# Minibinder mutations against an AraC family ligand binding domain

The target is an AraC family ligand binding domain-containing protein from Niabella.

Target sequence: MPRQVIRVCQDQQLLSNLYVTDIGYYPRAAFHFREREHGCSQHILIYCTGGKGWAIIAGNKLTIKEGEYLVIPADVKHRYGADEDQPWSIYWAHFNGVSSGNFIELLLKNCIHHVGSAIYNEKRTILFDDIYRTLESGYSVDHLFYLNMMFSSYLGTFCFPQFLNPPYQEEKARLISLLNTCRSILWKR

Starting binder: MRLRLTEAQLRAIEEQASDPESQVQAHLLVKDEDGNDVYLVIRKRGDRVTYEIVPPEDADGLA

Here is the predicted structure of the unmutated complex.
């Protein structure tokens, strides 16, 4: 996100609470490595959907594997990178705002040493894609309002996983099983 | 600007460029011709692939 657009977010009352600054998807990130001795001015959320990676935060060495996410608060020294043999596939976001610390607290509530568990859910990927496409379509005030509402929802899927119902596959499987049982009963003759 | 790429880095770049996902934004730390660190950023938009060289001082927004 360009610096001029970030300034718009900082100056708008509804946007200044929480705004995404950068976002992306990095599949099988074989050479991914970052080191920030003084941390980053934005918060970082990394969601791993394949392979694994590592991180060093506050002296703790961490492994992040498929179905896990990494939360790095702003200004915290860190290193992270992809595993050499099974490099991670990640959805990543940088974000900030005057209320972003409260969102970090909510995210960390589900974490052990900055790493939380997030079972794959199609809703999460759909939200990420919508945010990404909105960023690509423009930076009008309307784009930024929509984007920040969608990004809040994206964070919510990590903070409140109890409201993510099981994938429809589980319900579809139960329905298919019931239909097969009904077919079996009908054919007993 | 010219980059010094290893064979492994070239394969990783090709793999990222050929990935079927349309939301790819990958980056690699590589060397320029003078041996300085720079980031090569690979972006996909549908079938279009773009490359951008970003100096480390401008790369803080890359995950």
């Amino acid at each position: 996100m360009p610096r001029q657009v970030i300034r718009v977010c900082q100056d708008q009352q509804l946007l200044s609470n929480l705004y995404v600054t950068d976002i992306g998807y990095y599949p099988r990130a074989a050479f991914h490595f970052r080191e920030r001795e003084h941390g980053c001015s934005q918060h970082i959320l990394i969601y791993c959907t394949g392979g694994k990676g590592w991180a060093i935060i506050a002296g703790n060495k961490l492994t992040i594997k498929e179905g896990e996410y990494l939360v790095i608060p702003a200004d915290v020294k860190h290193r992270y990178g992809a595993d050499e043999d099974q490099p991670w596939s990640i959805y990543w976001a940088h974000f900030n705002g005057v209320s972003s610390g409260n969102f970090i607290e909510l995210l960390l509530k589900n974490c052990i040493h900055h790493v939380g568990s997030a079972i794959y859910n199609e809703k999460r990927t759909i939200l990420f894609d919508d945010i990404y496409r909105t960023l690509e379509s423009g930076y009008s005030v309307d784009h930024l309002f929509y984007l920040n509402m969608m990004f809040s929802s994206y964070l919510g899927t990590f903070c409140f996983p109890q409201f993510l119902n099981p994938p429809y596959q589980e319900e579809k499987a139960r329905l298919i099983s019931l239909l097969n049982t009904c077919r079996s009963i009908l054919w007993k003759r | 600007m010219r980059l010094r790429l290893t064979e492994a880095q070239l394969r990783a770049i090709e793999e990222q460029a050929s990935d079927p996902e349309s939301q790819v934004q990958a980056h690699l730390l590589v060397k320029d011709e003078d041996g300085n660190d720079v980031y090569l950023v690979i972006r996909k938009r549908g079938d279009r692939v773009t490359y951008e060289i970003v100096p480390p001082e401008d790369a803080d927004g890359l995950a």

All structures and binding outcomes here are computed predictions, not experimental measurements.

## The binder's first helix, first strand and tail

The first step mutates the starting binder, the initial reference, with Q25T, A59I and A63Q. Binder Q25 pairs backbones with target Y25, A59 and A63 hydrogen-bond to target R34 and H32, and Q25 and A63 both touch target W92. Modeling suggests that these mutations greatly loosen binding. The variant cannot be placed reliably, so contacts do not explain the loss.

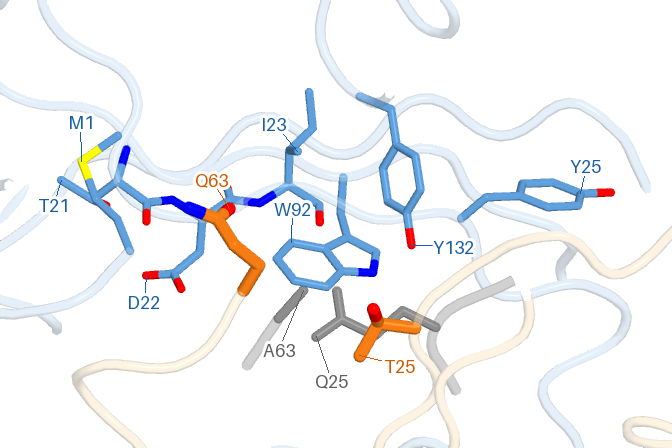
A63Q and Q25T overlaid on the earlier pose near target Y25 and W92, with old side chains gray, new ones orange and target residues blue. Throughout, dashed lines are the polar contacts of just the one model drawn; a bond that most other predictions lack is treated as absent in the text.

E15D and L62H alter the binder's salt bridge partner for target R28 and a tail residue whose backbone bonds to target R34 and R36. The variant is predicted to perform worse than the reference. Its placement is uncertain, though the shorter aspartate may struggle to reach target R28.

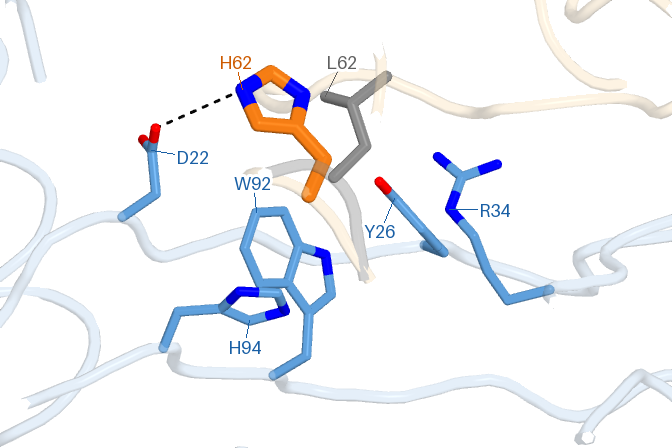
L62H near target R34, W92 and H94.

A12I, V24K and L28N replace binder A12 and L28, which rest on target F31, and V24, which rests on target P27. The computed effect on binding is unfavorable. Binder I12 meets target A30 and F31, but K24 and N28 only graze the target, and the E15 salt bridge disappears. Polar side chains probably suit these nonpolar contacts poorly.

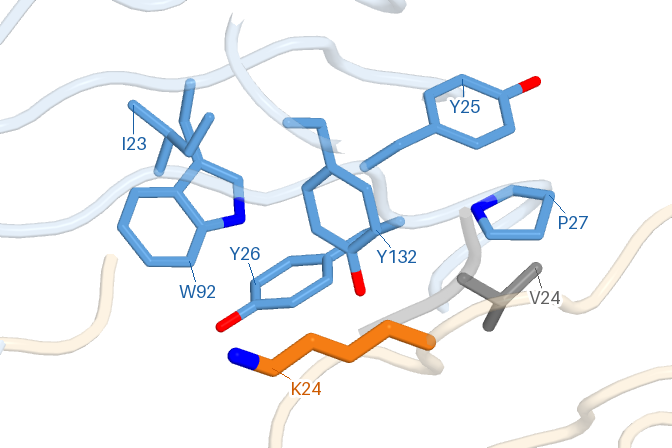
V24K near target Y25, P27 and Y132.

Q25N shortens the strand residue lying on target W92, while D60Q neutralizes the tail's partner for target R36. In predicted binding, the advantage goes to the reference. Binder N25 loses the pairing with target Y25, and Q60 keeps its backbone bond to target R36 without the salt bridge. Either loss could be responsible.

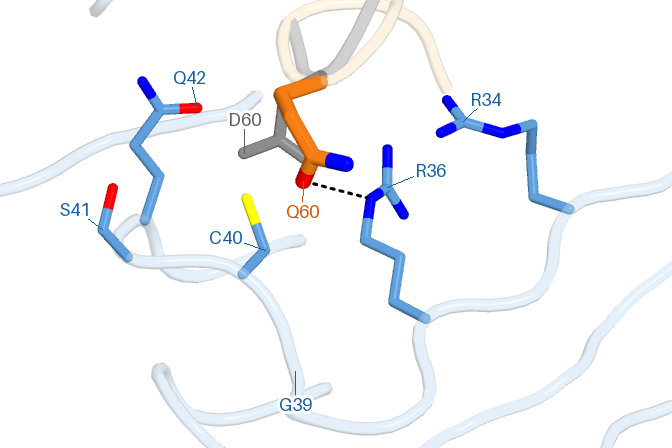
D60Q near target R34, R36 and S41.

The next step combines Q25N with Q9R, at a helix position touching target F31. The binder is now expected to bind less readily. No dependable pose emerges, but the recurrence of Q25N casts suspicion on shortening that side chain.

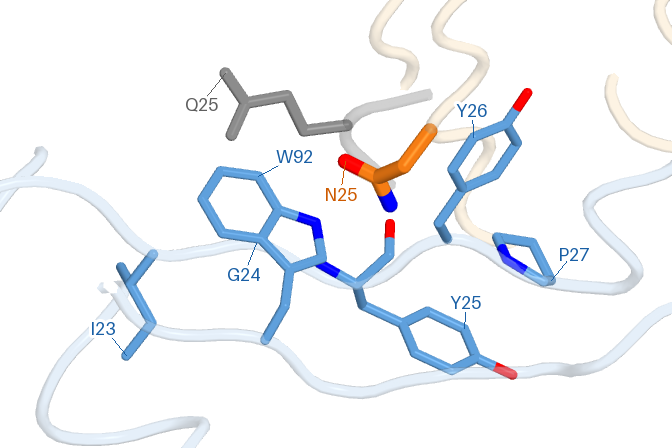
Q25N overlaid on the earlier pose near target Y25, Y26 and W92.

Q25I and H27W change the strand where Q25 meets target Y25 and W92 and H27 meets target Y26 and H32. With both made, binding is predicted to be far poorer, and the starting design remains the reference. The geometry is unresolved; a branched isoleucine and a bulky tryptophan may crowd the strand.

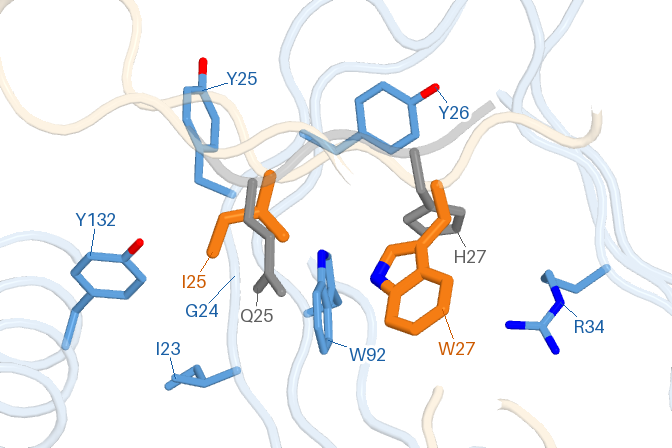
H27W and Q25I overlaid on the earlier pose near target Y25, Y26 and W92.

## The target's aromatic surface and its borders

H27A trims the histidine lying against target Y26 and H32, and L29Y replaces a leucine with no stable target contact. The modeled complex suggests tighter binding, and this variant becomes the reference. Binder A27 still touches target Y26, while Y29 lies against target F33 and pairs backbones with target F31. The small residue may let the strand settle as the tyrosine extends the interface, although neither is tested alone.

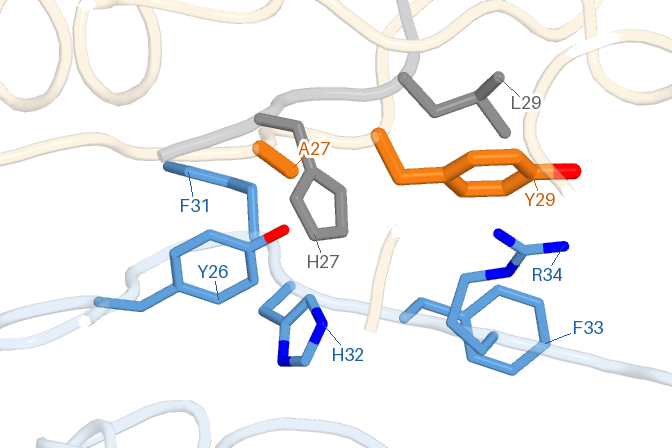
H27A and L29Y near target Y26, F31 and F33.

D19N removes a charge paired with target R28, and A63P alters the terminal residue touching target Y26, H32 and W92. The variant is predicted to perform on par with the reference and is not kept. Binder N19 loses the salt bridge, while P63 preserves the alanine's contacts. That bridge may therefore be dispensable.

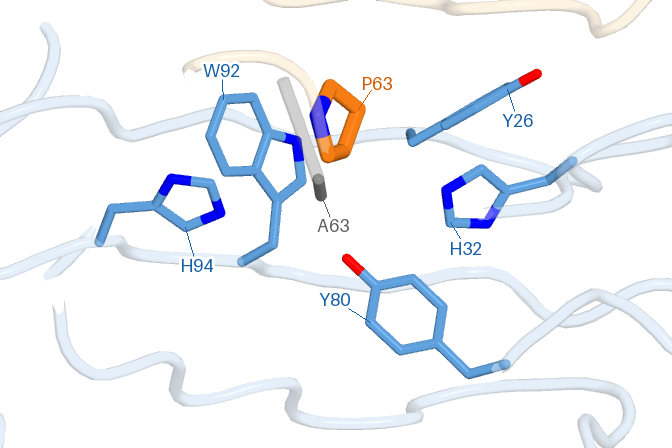
A63P near target Y26, H32 and W92.

A63P returns with Q23F and G61H. Binder Q23 touches target Y132 and hydrogen-bonds to target E136, while G61 only brushes target D22, W92 and H94. The computed effect is favorable, and all three mutations carry forward. Binder F23 nestles against target Y25, F128 and Y132, whereas H61 and P63 contact much what their predecessors did. Aromatic packing by F23 is the likeliest contributor, though it is not isolated.

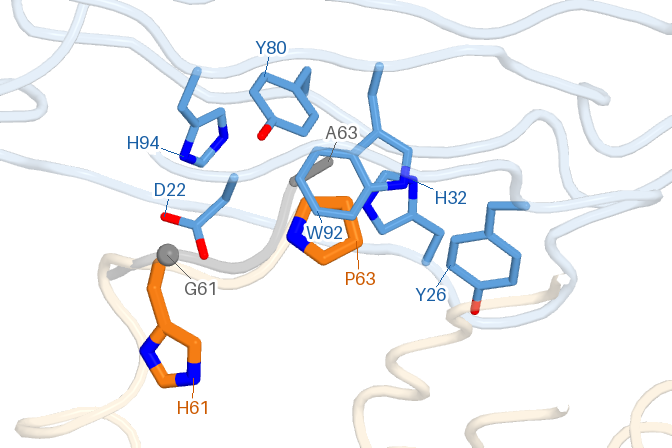
A63P and G61H near target D22, Y26, W92 and H94.

Q9R and A27L change a helix contact with target F31 and the alanine whose backbone bonds to target Y26. Predicted binding favors the reference by a wide margin. The binder shifts, leaving R9 without a steady partner and L27 against target R34. Leucine may be too large for the original arrangement, although Q9R could also contribute.

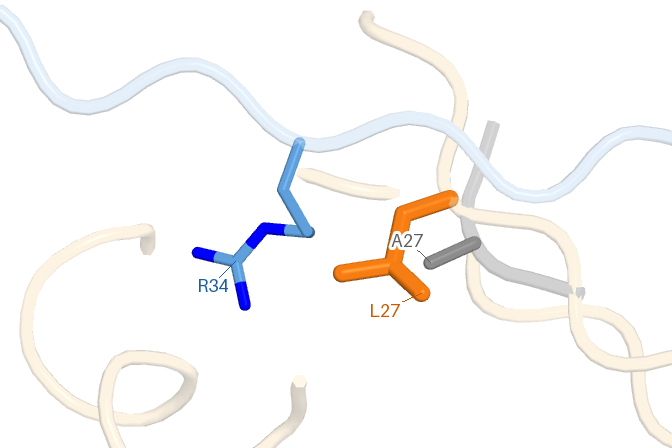
A27L near target R34, with the old binder overlaid on the new pose.

Y29K and D60I replace the tyrosine on target F33 and the aspartate paired with target R36. The binder is now expected to bind far less readily. No trustworthy pose is available, but removing both an aromatic ring and a complementary charge plausibly explains the decline.

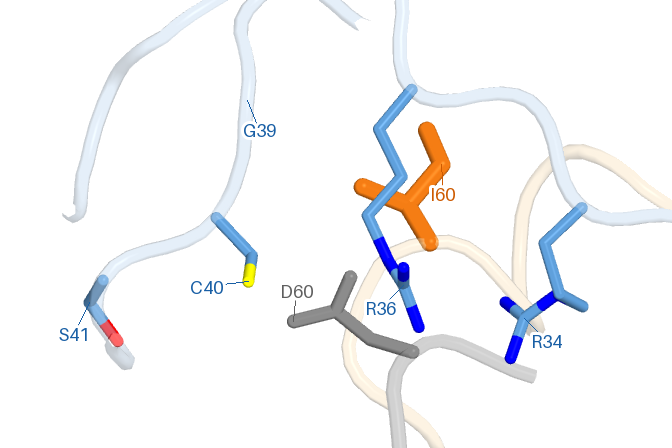
D60I near target R34, R36 and C40.

E21M, A26L and A27Y alter binder E21, on target Y25, and two alanines contacting target Y26. With these mutations, modeled binding is much poorer. Binder M21, L26 and Y27 add contacts with target Y91, P27 and W92, respectively, yet Q16 and Y29 lose hydrogen bonds to the target backbone at P27 and F31. The added bulk probably displaces these bonds, and extra packing does not appear to compensate.

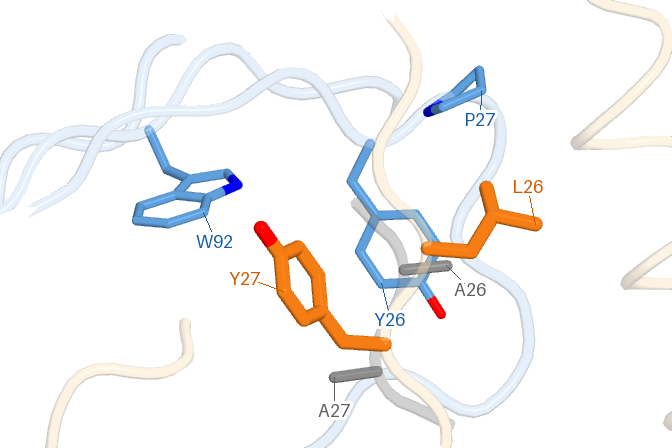
A27Y and A26L near target Y26, P27 and W92.

## Around target P27, R28 and R36

Q16D changes a helix residue that touches target Y26 and bonds to the target backbone at P27 and R28; L62W enlarges a tail residue bonded to target R36. Modeling suggests much looser binding than the reference. The complex has no reliable geometry, but aspartate is shorter than glutamine and lacks its hydrogen-bond donor, which may matter here.

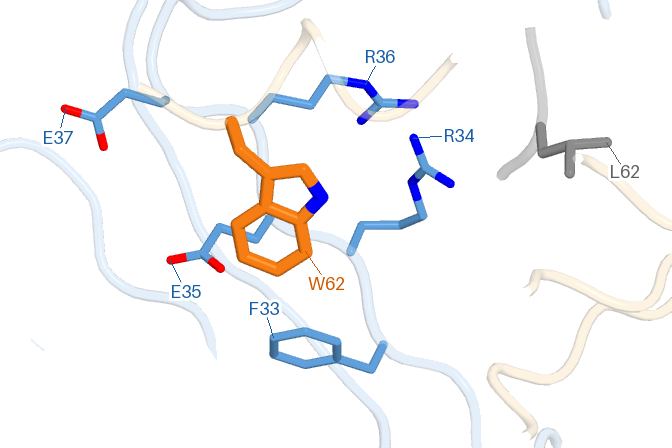
L62W overlaid on the earlier pose near target R34, E35 and R36.

D19Q and D60Q remove charges paired with target R28 and R36, while L62E adds an acid where the binder backbone bonds to target R36. The variant is predicted to perform worse than the reference. Binder Q19 still touches target P27 and E62 keeps the backbone bond, but Q60 makes only glancing contacts. Since losing the charge at position 19 is tolerated earlier, D60Q is the stronger suspect.

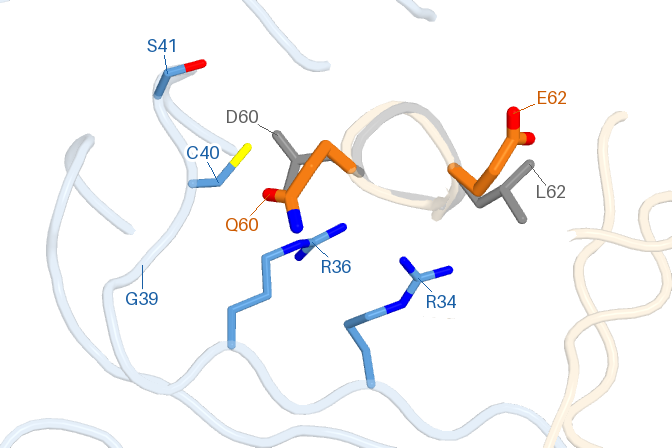
D60Q and L62E near target R34, R36 and G39.

Q16M and H61N replace the glutamine bonded to target P27 and R28 and the histidine skimming target D22, W92 and H94. The computed effect is unfavorable. Binder N61 gains hydrogen bonds to target T21 and H94, but M16 retains only packing against target Y26, and L28 and Y29 lose contacts with target F31. Losing the glutamine's amide probably outweighs the gains in the tail.

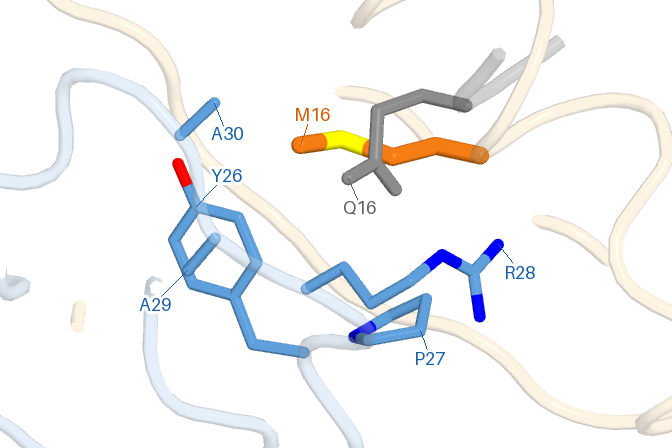
Q16M near target Y26, P27 and R28.

D19N and E21A remove two acids from the binder loop: D19 touches target P27 and pairs with target R28, and E21 lies on target Y25. In predicted binding, the advantage goes to the variant, which becomes the reference. Binder N19 and A21 keep the packing without the salt bridge, so contacts do not explain the gain. The earlier tie involving D19N points tentatively to E21A or to the combined loss of charge.

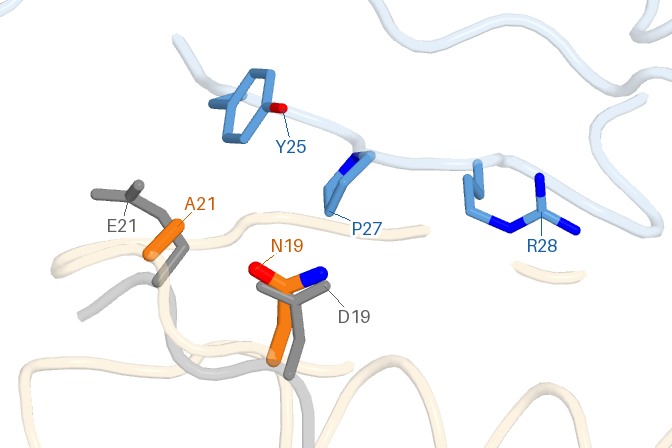
D19N and E21A near target Y25, P27 and R28.

Q9M and L62E revisit the helix contact with target F31 and the tail's backbone bond to target R36. The binder is expected to bind about as before, so the reference stays. Both contacts survive, and binder H61 gains a bond to target D22 while Q16 loses one to target R28. Methionine apparently packs as glutamine does, and a backbone bond need not depend on leucine.

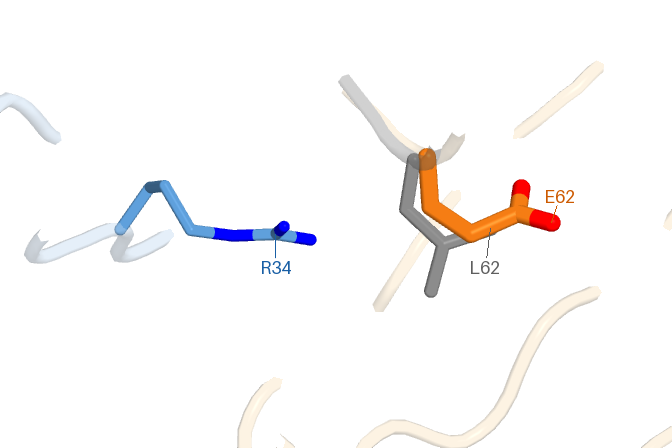
L62E near target R34.

A8I, Q9N and E15K alter the helix face where A8 and Q9 meet target F31 and E15 pairs with target R28. With these mutations, binding is predicted to be far poorer. The binder finds no convincing placement. Lysine may repel target R28, although the changes beside target F31 could share responsibility.

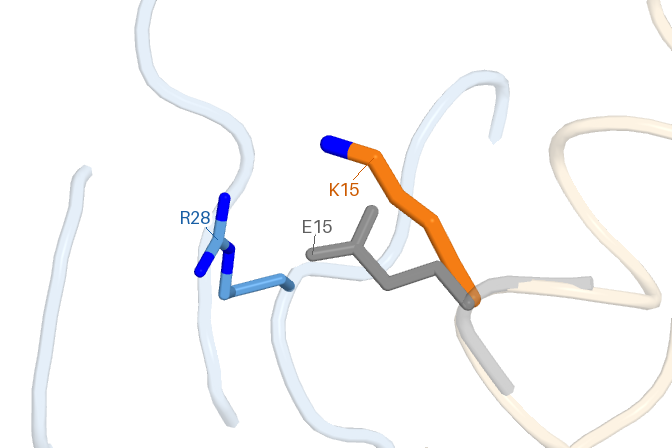
E15K near target R28.

## The interface as a whole

The best design carries D19N, E21A, Q23F, H27A, L29Y, G61H and A63P. It is predicted to bind far better than the start, with a confidently modeled interface.

Final binder: MRLRLTEAQLRAIEEQASNPASFVQAALYVKDEDGNDVYLVIRKRGDRVTYEIVPPEDADHLP

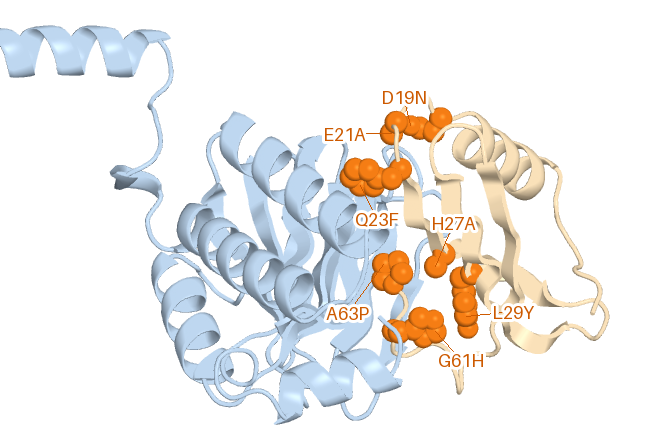
The final complex, with the target pale blue, the binder pale orange and side chains that differ from the start as orange spheres.

The predictions favor a binder strand that pairs with the target backbone and carries an aromatic residue near each end: F23 against target Y25, F128 and Y132, and Y29 against target F33. Between them, they favor glutamine at 25, alanines at 26 and 27, and nonpolar residues at 24 and 28. On the binder helix, they favor keeping A8 and A12 against target F31, E15 opposite target R28, and the Q16 amide on the target backbone. In the binder loops, they favor aspartate at 60 for target R36, neutral residues at 19 and 21, and alanine or proline at 63.

The predictions argue against bulk at binder positions 26 and 27, replacing Q16, Q25 or D60, and shortening E15 or reversing its charge. Because every step combines mutations, these preferences for individual positions remain inferences.